# A helical minibinder at the surface of ribonuclease VapC

Our target was ribonuclease VapC from Actinomycetes: MIVVDTGPLVAAALSGDTNHNRCVELFTSLHLNAEQLIVPAFVVTEVCFLLEREGGPKLEAGFVRSLAVGDFVVAQADAAALDRIAELISKYADLPLGLVDASVVALAEQLGVQEIATLDRRHFSVVRPHHVNAFTLLP

Our starting design was a minibinder of 64 residues: QRRIKRATLRRAVKVLLRFLAMSRGIDFDDDDDDDDDDDDDDDEEIASKIMARAAEILERVMRR

Structure prediction before any mutation:
């Protein structure tokens, strides 16, 4: 089980992205290993915003369709996760840790997940989750 | 090398093809209910390049 951040999804969806090949290969490899890929709902919203801006509504709809057919599992934050998200935003206000990154951390804690798919190694190396000593960052 | 179930491989290939098609402005549809042959010649060429690219990526990822 792996929690997926915005960066790798955007990179895999944009052929001109510097990390396109790395992230397509990552998701292919994870699916070949039968890994469950969890995408926080706030990450979906951020990916959609970026894909609409960079590639237009057809690309955005294509990504949403990939969720509908089960390429990724969309996870909602419940009340406990939202309380934790607020705590993380406050604790890391100087970084800053925004809503979307805080949701990745909170849902990883709630699900017992150590592996994060992200291109933001700086933010996710600094944050100290409750359930493990450090995240393992992919790719 | 880990043995991969046929269903797992099929799913991974579909995910790969969806990303490659999506990023290139091509609608990927693996639903057999769509009998529409209105694809133009440019779409056929792009689809062929996507299939070749997918095969290359799969070979690299599955390397022993």
């Amino acid at each position: 089980m792996i929690v997926v951040d915005t960066g790798p999804l955007v990179a895999a969806a944009l052929s001109g992205d510097t990390n396109h090949n790395r992230c397509v290969e990552l998701f292919t490899s994870l699916h070949l290993n039968a890994e469950q890929l969890i995408v926080p709902a706030f990450v979906v919203t951020e990916v959609c915003f970026l894909l609409e801006r960079e590639g237009g509504p057809k690309l955005e709809a294509g990504f949403v369709r990939s969720l509908a057919v089960g390429d990724f599992v969309v996870a909602q934050a419940d009340a406990a996760a939202l309380d934790r998200i607020a705590e993380l935003i406050s604790k890391y206000a100087d970084l800053p840790l925004g809503l979307v990154d805080a949701s990745v951390v909170a849902l990883a804690e709630q699900l017992g997940v150590q592996e994060i798919a992200t291109l933001d190694r700086r933010h996710f190396s600094v944050v100290r989750p409750h359930h493990v000593n450090a995240f393992t960052l992919l790719p | 090398q880990r043995r991969i179930k046929r269903a797992t491989l099929r799913r991974a290939v579909k995910v790969l093809l969806r990303f490659l098609a999506m990023s290139r402005g091509i609608d990927f549809d693996d639903d057999d209910d769509d009998d529409d042959d209105d694809d133009d010649d440019d779409d056929e060429e792009i689809a062929s390049k996507i299939m070749a690219r997918a095969a290359e990526i799969l070979e690299r990822v599955m390397r022993r």

Let's begin with the site, which was mostly helical. The binder's first helix lay across it, passing from target H31 and L32, over a hydrophobic patch formed by target A12, F27 and F72, to target L59, G62 and F63. The binder's second helix sat beside target E25, T28 and S29. Two acidic target residues, E25 and D71, each paired with a binder arginine.

Nothing here was measured in an experiment: the structures and the effects on binding were all predicted by computation. At each step, mutations were made in the best design so far, which I'll call the template.

## Along the first helix

Step 1 was L16A, and it was predicted to diminish binding. Binder L16 rested against target T28, and alanine still touched that residue. Elsewhere, though, binder I4 left target L32, binder R53 lost its hydrogen bond to target N21, and binder R60 lost its salt bridge to target E25. The bulk of leucine may have helped seat both helices. The template kept it.

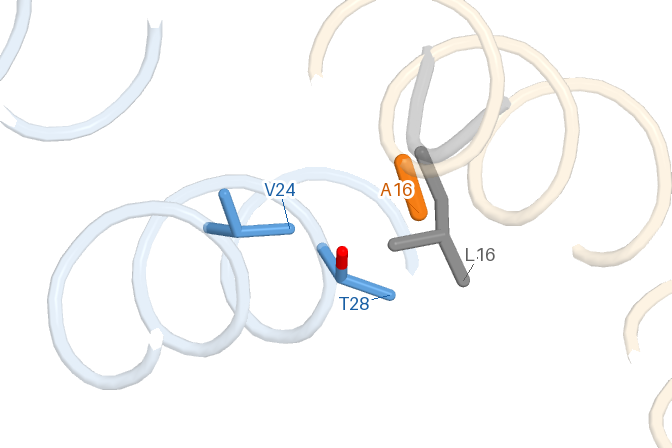
L16A beside target V24 and T28, with the old side chain in gray, the new one in orange and the target's residues in blue. Here and below, any dashes link polar atoms that lie close in one sampled model; the discussion ignores those that don't recur across predictions.

With L9Q in step 2, predicted binding was essentially unchanged. Binder L9 only grazed target L32, while glutamine made fuller contact with it. A polar amide has little to offer a leucine, which may be why the closer approach brought no benefit. The mutation was not adopted.

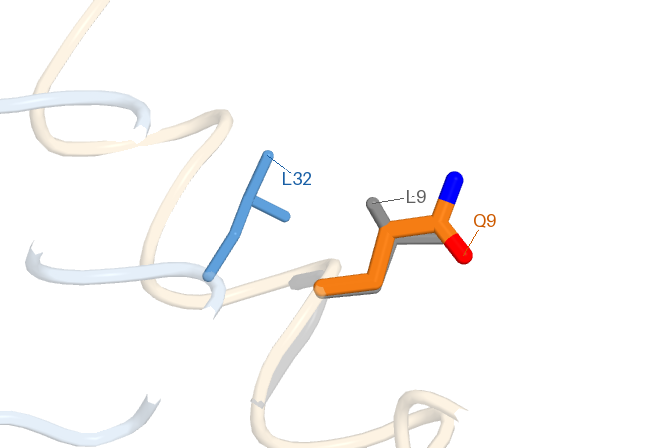
The binder's L9Q mutation next to target L32.

Step 3, L17I, left predicted affinity about where it was. Neither leucine nor isoleucine made a lasting contact with the target from this position, so the exchange of two similar hydrophobic side chains apparently had little to disturb. The template stayed the same.

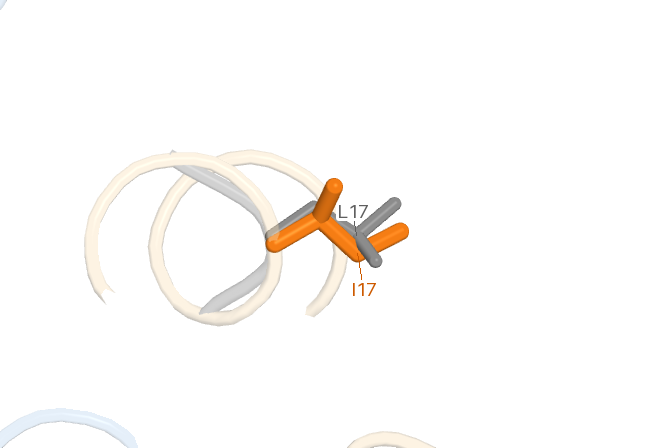
L17I on the binder, with no target residue near enough to be drawn.

## The hydrophobic patches and their neighbors

In step 4, F19L+V61T was predicted to diminish binding sharply. Binder F19 had lain against target A12, F27 and F72; leucine kept only F27 of these and picked up target V24. On the second helix, binder V61 had touched target E25, T28, S29 and L32, whereas the more polar threonine held none of them.

The binder's I4 contact, R53 hydrogen bond and R60 salt bridge also disappeared, although binder R24 reached target S15 and binder D27 paired with target K58. Either mutation could have been costly, and neither was kept.

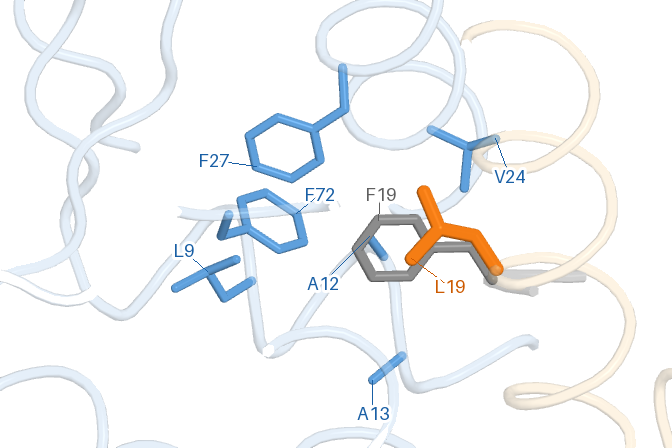
F19L among target residues including A12, V24, F27 and F72.

Step 5 combined L9P+F19G, and predicted affinity was far lower. The binder could no longer be placed reliably on the target, so I can't describe new contacts. Proline tends to break a helix, and glycine both loosens one and, here, removed the ring that had met target A12, F27 and F72. Both were plausible causes, and the template was left as it was.

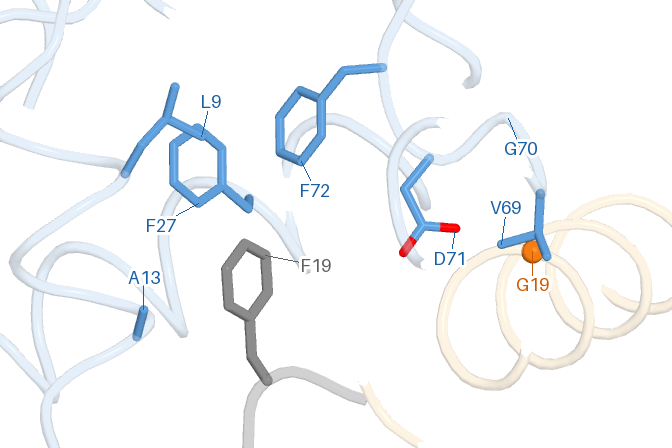
F19G, with the variant laid onto the earlier design's pose, near target A13, F27 and F72.

L16Q+M62E, in step 6, was expected to hurt a great deal. Glutamine at binder position 16 still met target T28, while glutamate at 62 gave up methionine's faint touch on target L32. The same binder I4, R53 and R60 interactions were lost as in step 1, despite new contacts from binder R11 to target H31 and binder D27 to target K58. Two polar replacements may have loosened hydrophobic packing, but their effects could not be separated. Both were dropped.

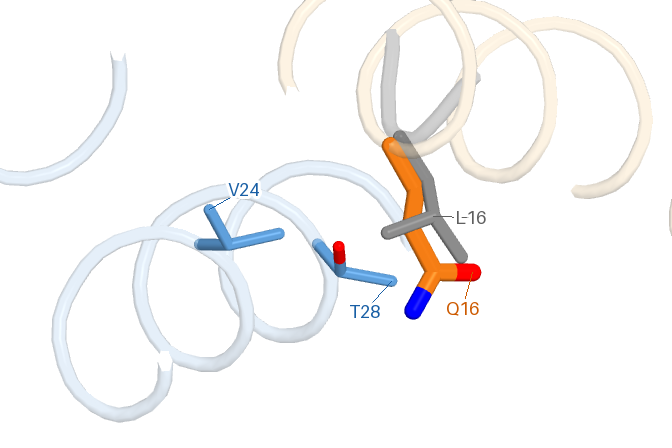
L16Q alongside target V24 and T28.

For step 7 the mutation was M22Q, and predicted binding was greatly reduced. Binder M22, near the end of the first helix, had nestled against target L59, G62 and F63. With glutamine, no dependable bound arrangement emerged. The two side chains have similar reach, so the likely difficulty was bringing an amide, which needs hydrogen-bond partners, to a nonpolar surface. Methionine stayed.

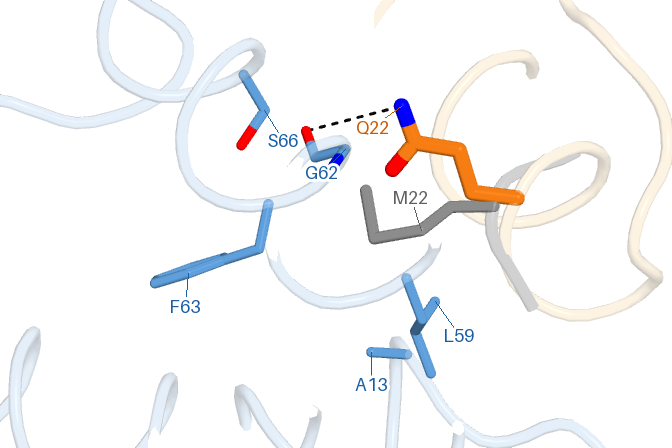
M22Q facing target L59, G62 and F63.

Step 8 made F19A, which was predicted to diminish binding severely. Alanine left only a methyl group where the ring had covered target A12, F27 and F72, and the binder's position became uncertain. Because this mutation came alone, it showed that trimming binder F19 was enough to undermine the modelled complex, even with a replacement that favors helices. The template retained phenylalanine.

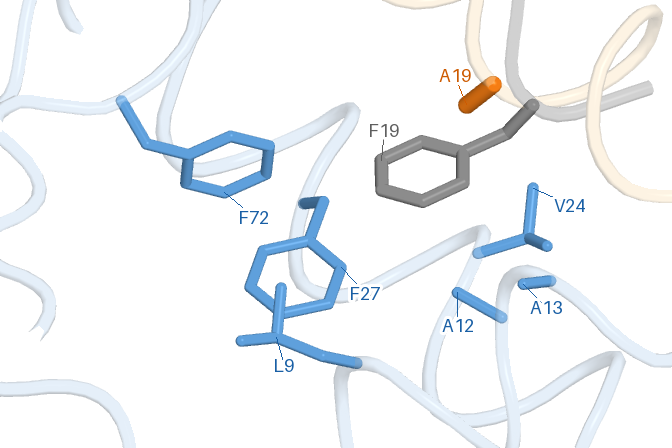
F19A with surrounding target residues, including A12, F27 and F72.

## The edge near target D71

At step 9, R18L gave a much lower predicted affinity. Binder R18 had lain along target S66 and V69 and formed a salt bridge with target D71. Leucine kept only the S66 contact. Farther along, binder S23 left target A13, and binder G25 lost its backbone hydrogen bond to target K58.

Notice that binder R11 and K14 both took up salt bridges with target D71, without making up the loss. I infer that arginine's particular reach and packing mattered along with its charge. R18 remained in the template.

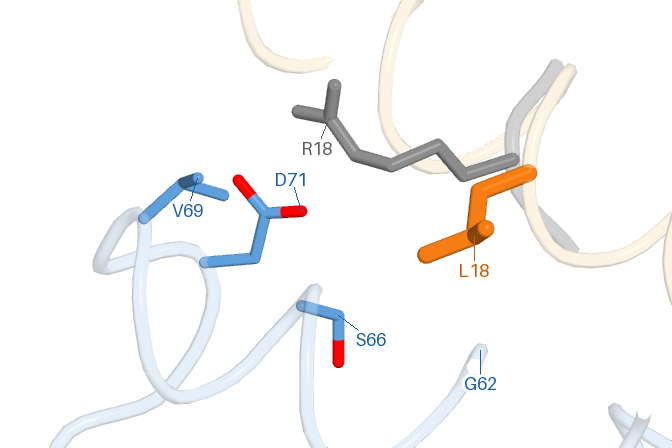
R18L near target S66, V69 and D71.

## Along the second helix

Step 10, V61L, was predicted to boost binding. Leucine kept valine's contacts with target T28, S29 and L32 and let go of target E25, which gained a salt bridge from binder R53. Binder R24 also met target S15 and hydrogen-bonded to target H20, while the bond from binder G25 to target K58 was lost. The longer hydrophobic side chain may have fitted this target helix better and shifted the binder's seating. V61L was carried forward in the new template.

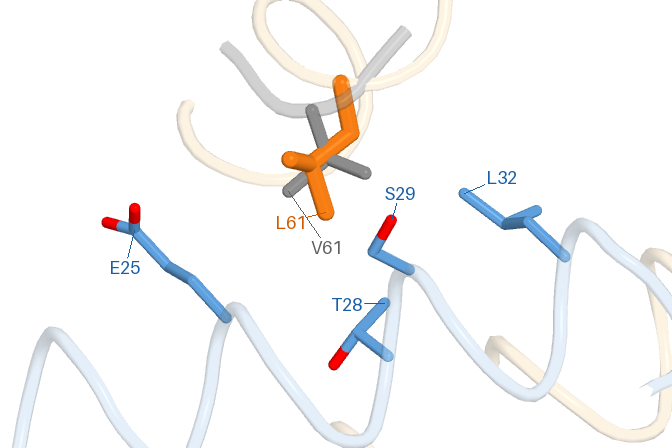
V61L against target E25, T28, S29 and L32.

In step 11, D43E+A47M was added, and predicted binding improved. Neither position had a persistent target contact before or after, and the one gain was the return of the backbone hydrogen bond between binder G25 and target K58. Direct contacts therefore explained little. Glutamate suits helices better than aspartate, and methionine might have added packing within the binder, but neither could be credited alone. Both joined the template.

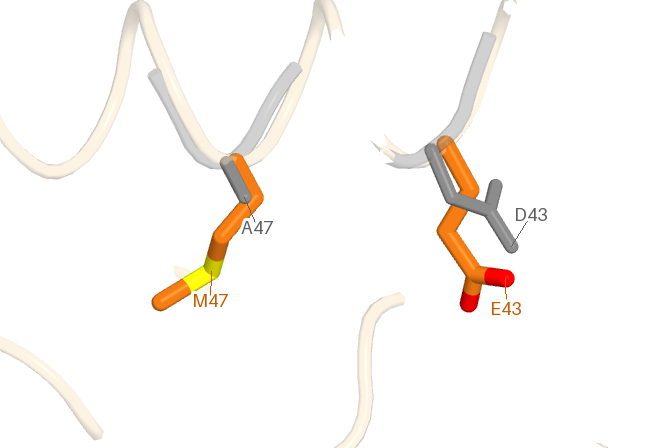
D43E+A47M on the binder, with no target residue within drawing range.

Step 12 reversed a charge with R53E, and predicted affinity hardly moved. Binder R53 had formed a salt bridge with target E25, whereas glutamate merely brushed target N21. Salt bridges open to water often contribute little, and the template offered target E25 another partner in binder R60; either point might explain the tolerance. The template kept arginine.

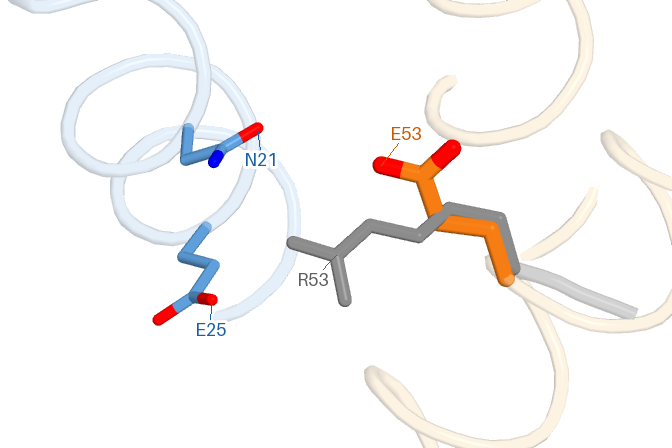
R53E in the vicinity of target N21 and E25.

## The first helix, from target L32 to target L59

T8R+L16A came in step 13 and was expected to hurt substantially. Arginine at binder position 8 touched target L32 and A34, just as threonine had, and alanine at 16 still touched target T28. Around them, binder I4 and R11 lost their contacts with target L32 and H31, while binder F19, L20 and I57 gained target A13, V24 and T28, respectively. This suggested a shift in seating, though the role of T8R was unresolved. The pair was set aside.

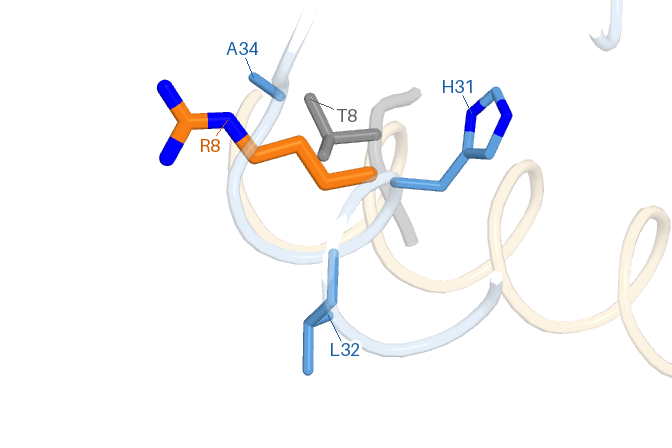
T8R beside target H31, L32 and A34.

Step 14 paired S23P+L58A, and predicted binding was heavily reduced. Binder S23 had fitted against target A13, L14 and S15, with a backbone hydrogen bond to S15. Proline kept only a packing contact with S15, and the nearby bond from binder G25 to target K58 vanished.

On the second helix, alanine at 58 lost leucine's light touch on target T28. Other contacts shifted too, including the loss of binder R18's contact with target S66. Proline may have distorted the end of the first helix, but L58A could also have contributed. Neither entered the template.

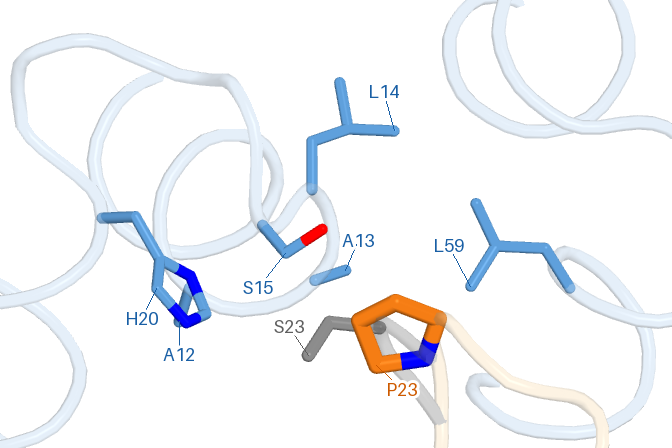
S23P near target residues including A13, L14 and S15.

Step 15 applied L16A alone to the current template, and predicted affinity was much lower. Alanine again preserved the contact with target T28. Binder I57 and L58 closed in on that threonine and binder L20 reached target V24, but binder I4 left target L32 and binder R53 lost its bridge to target E25. Neighbors seemed to be settling into the space leucine had vacated, without replacing its contribution. L16A could thus have accounted for the result of step 13, and leucine stayed.

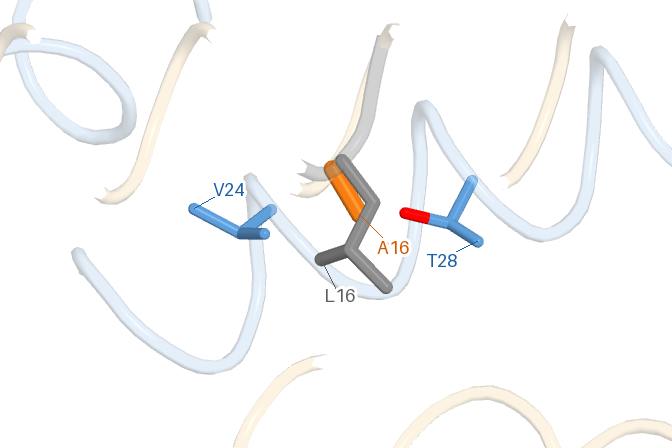
L16A in the updated template, with target V24 and T28.

In step 16, M22V was predicted to diminish binding strongly. Valine still met target L59 and G62 but no longer reached target F63, and binder R11 lost contact with target H31. Valine is short and branched close to the backbone, which also suits a helix less well. Taken with M22Q, this suggested that the position needed both length and nonpolar character. The mutation was not kept.

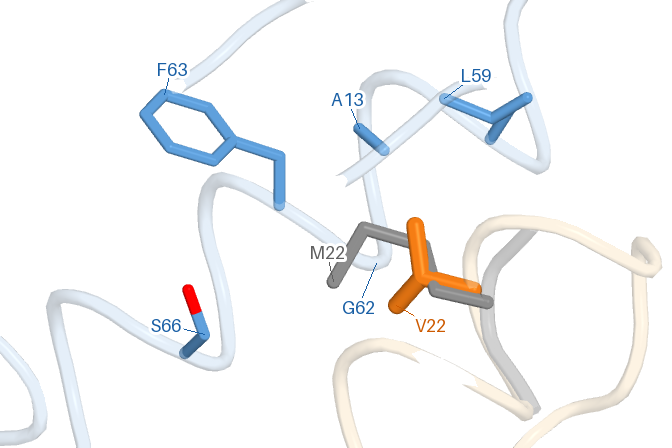
M22V opposite target L59, G62 and F63.

## The whole interface

The best design overall carried D43E+A47M+V61L: QRRIKRATLRRAVKVLLRFLAMSRGIDFDDDDDDDDDDDDDDEEEIMSKIMARAAEILERLMRR

Its predicted affinity was higher than that of the starting design, and its interface was modelled with confidence.

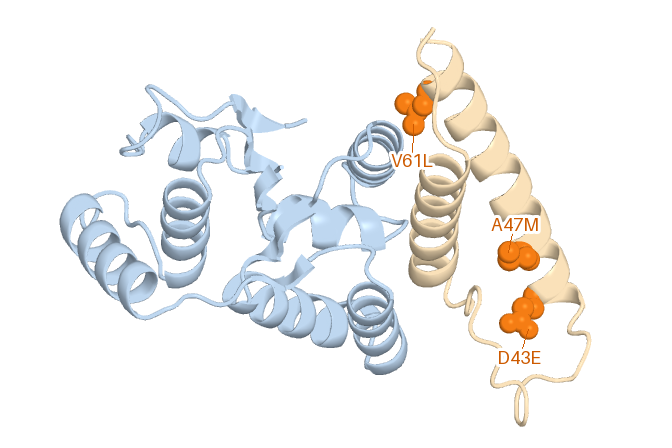
The whole final complex, with the target in pale blue, the binder in pale orange and the side chains that differ from the start as orange spheres.

So what did this target want from a binder? On the first helix, the predictions favored an aromatic ring at binder position 19, over target A12, F27 and F72, and a long nonpolar side chain at 22 that reached target F63. They favored arginine at binder position 18, paired with target D71, and the bulk of leucine at 16, beside target T28. Serine at binder position 23 appeared to suit the target loop at L14 and S15, although it was only changed as part of a pair.

On the second helix, the predictions preferred leucine to valine at binder position 61, against target T28, S29 and L32. They also favored binder E43 and M47 together, away from the interface. Binder positions 9, 17 and 53 tolerated the one replacement tried at each.

The changes to avoid, by these predictions, were shrinking the hydrophobic side chains at binder positions 16, 19 and 22, putting a polar group at 22, and trading away the arginine at 18. Proline or glycine in the first helix also looked risky, though the evidence came only from paired mutations. New contacts elsewhere did not restore predicted binding once one of those well-fitted central side chains was gone.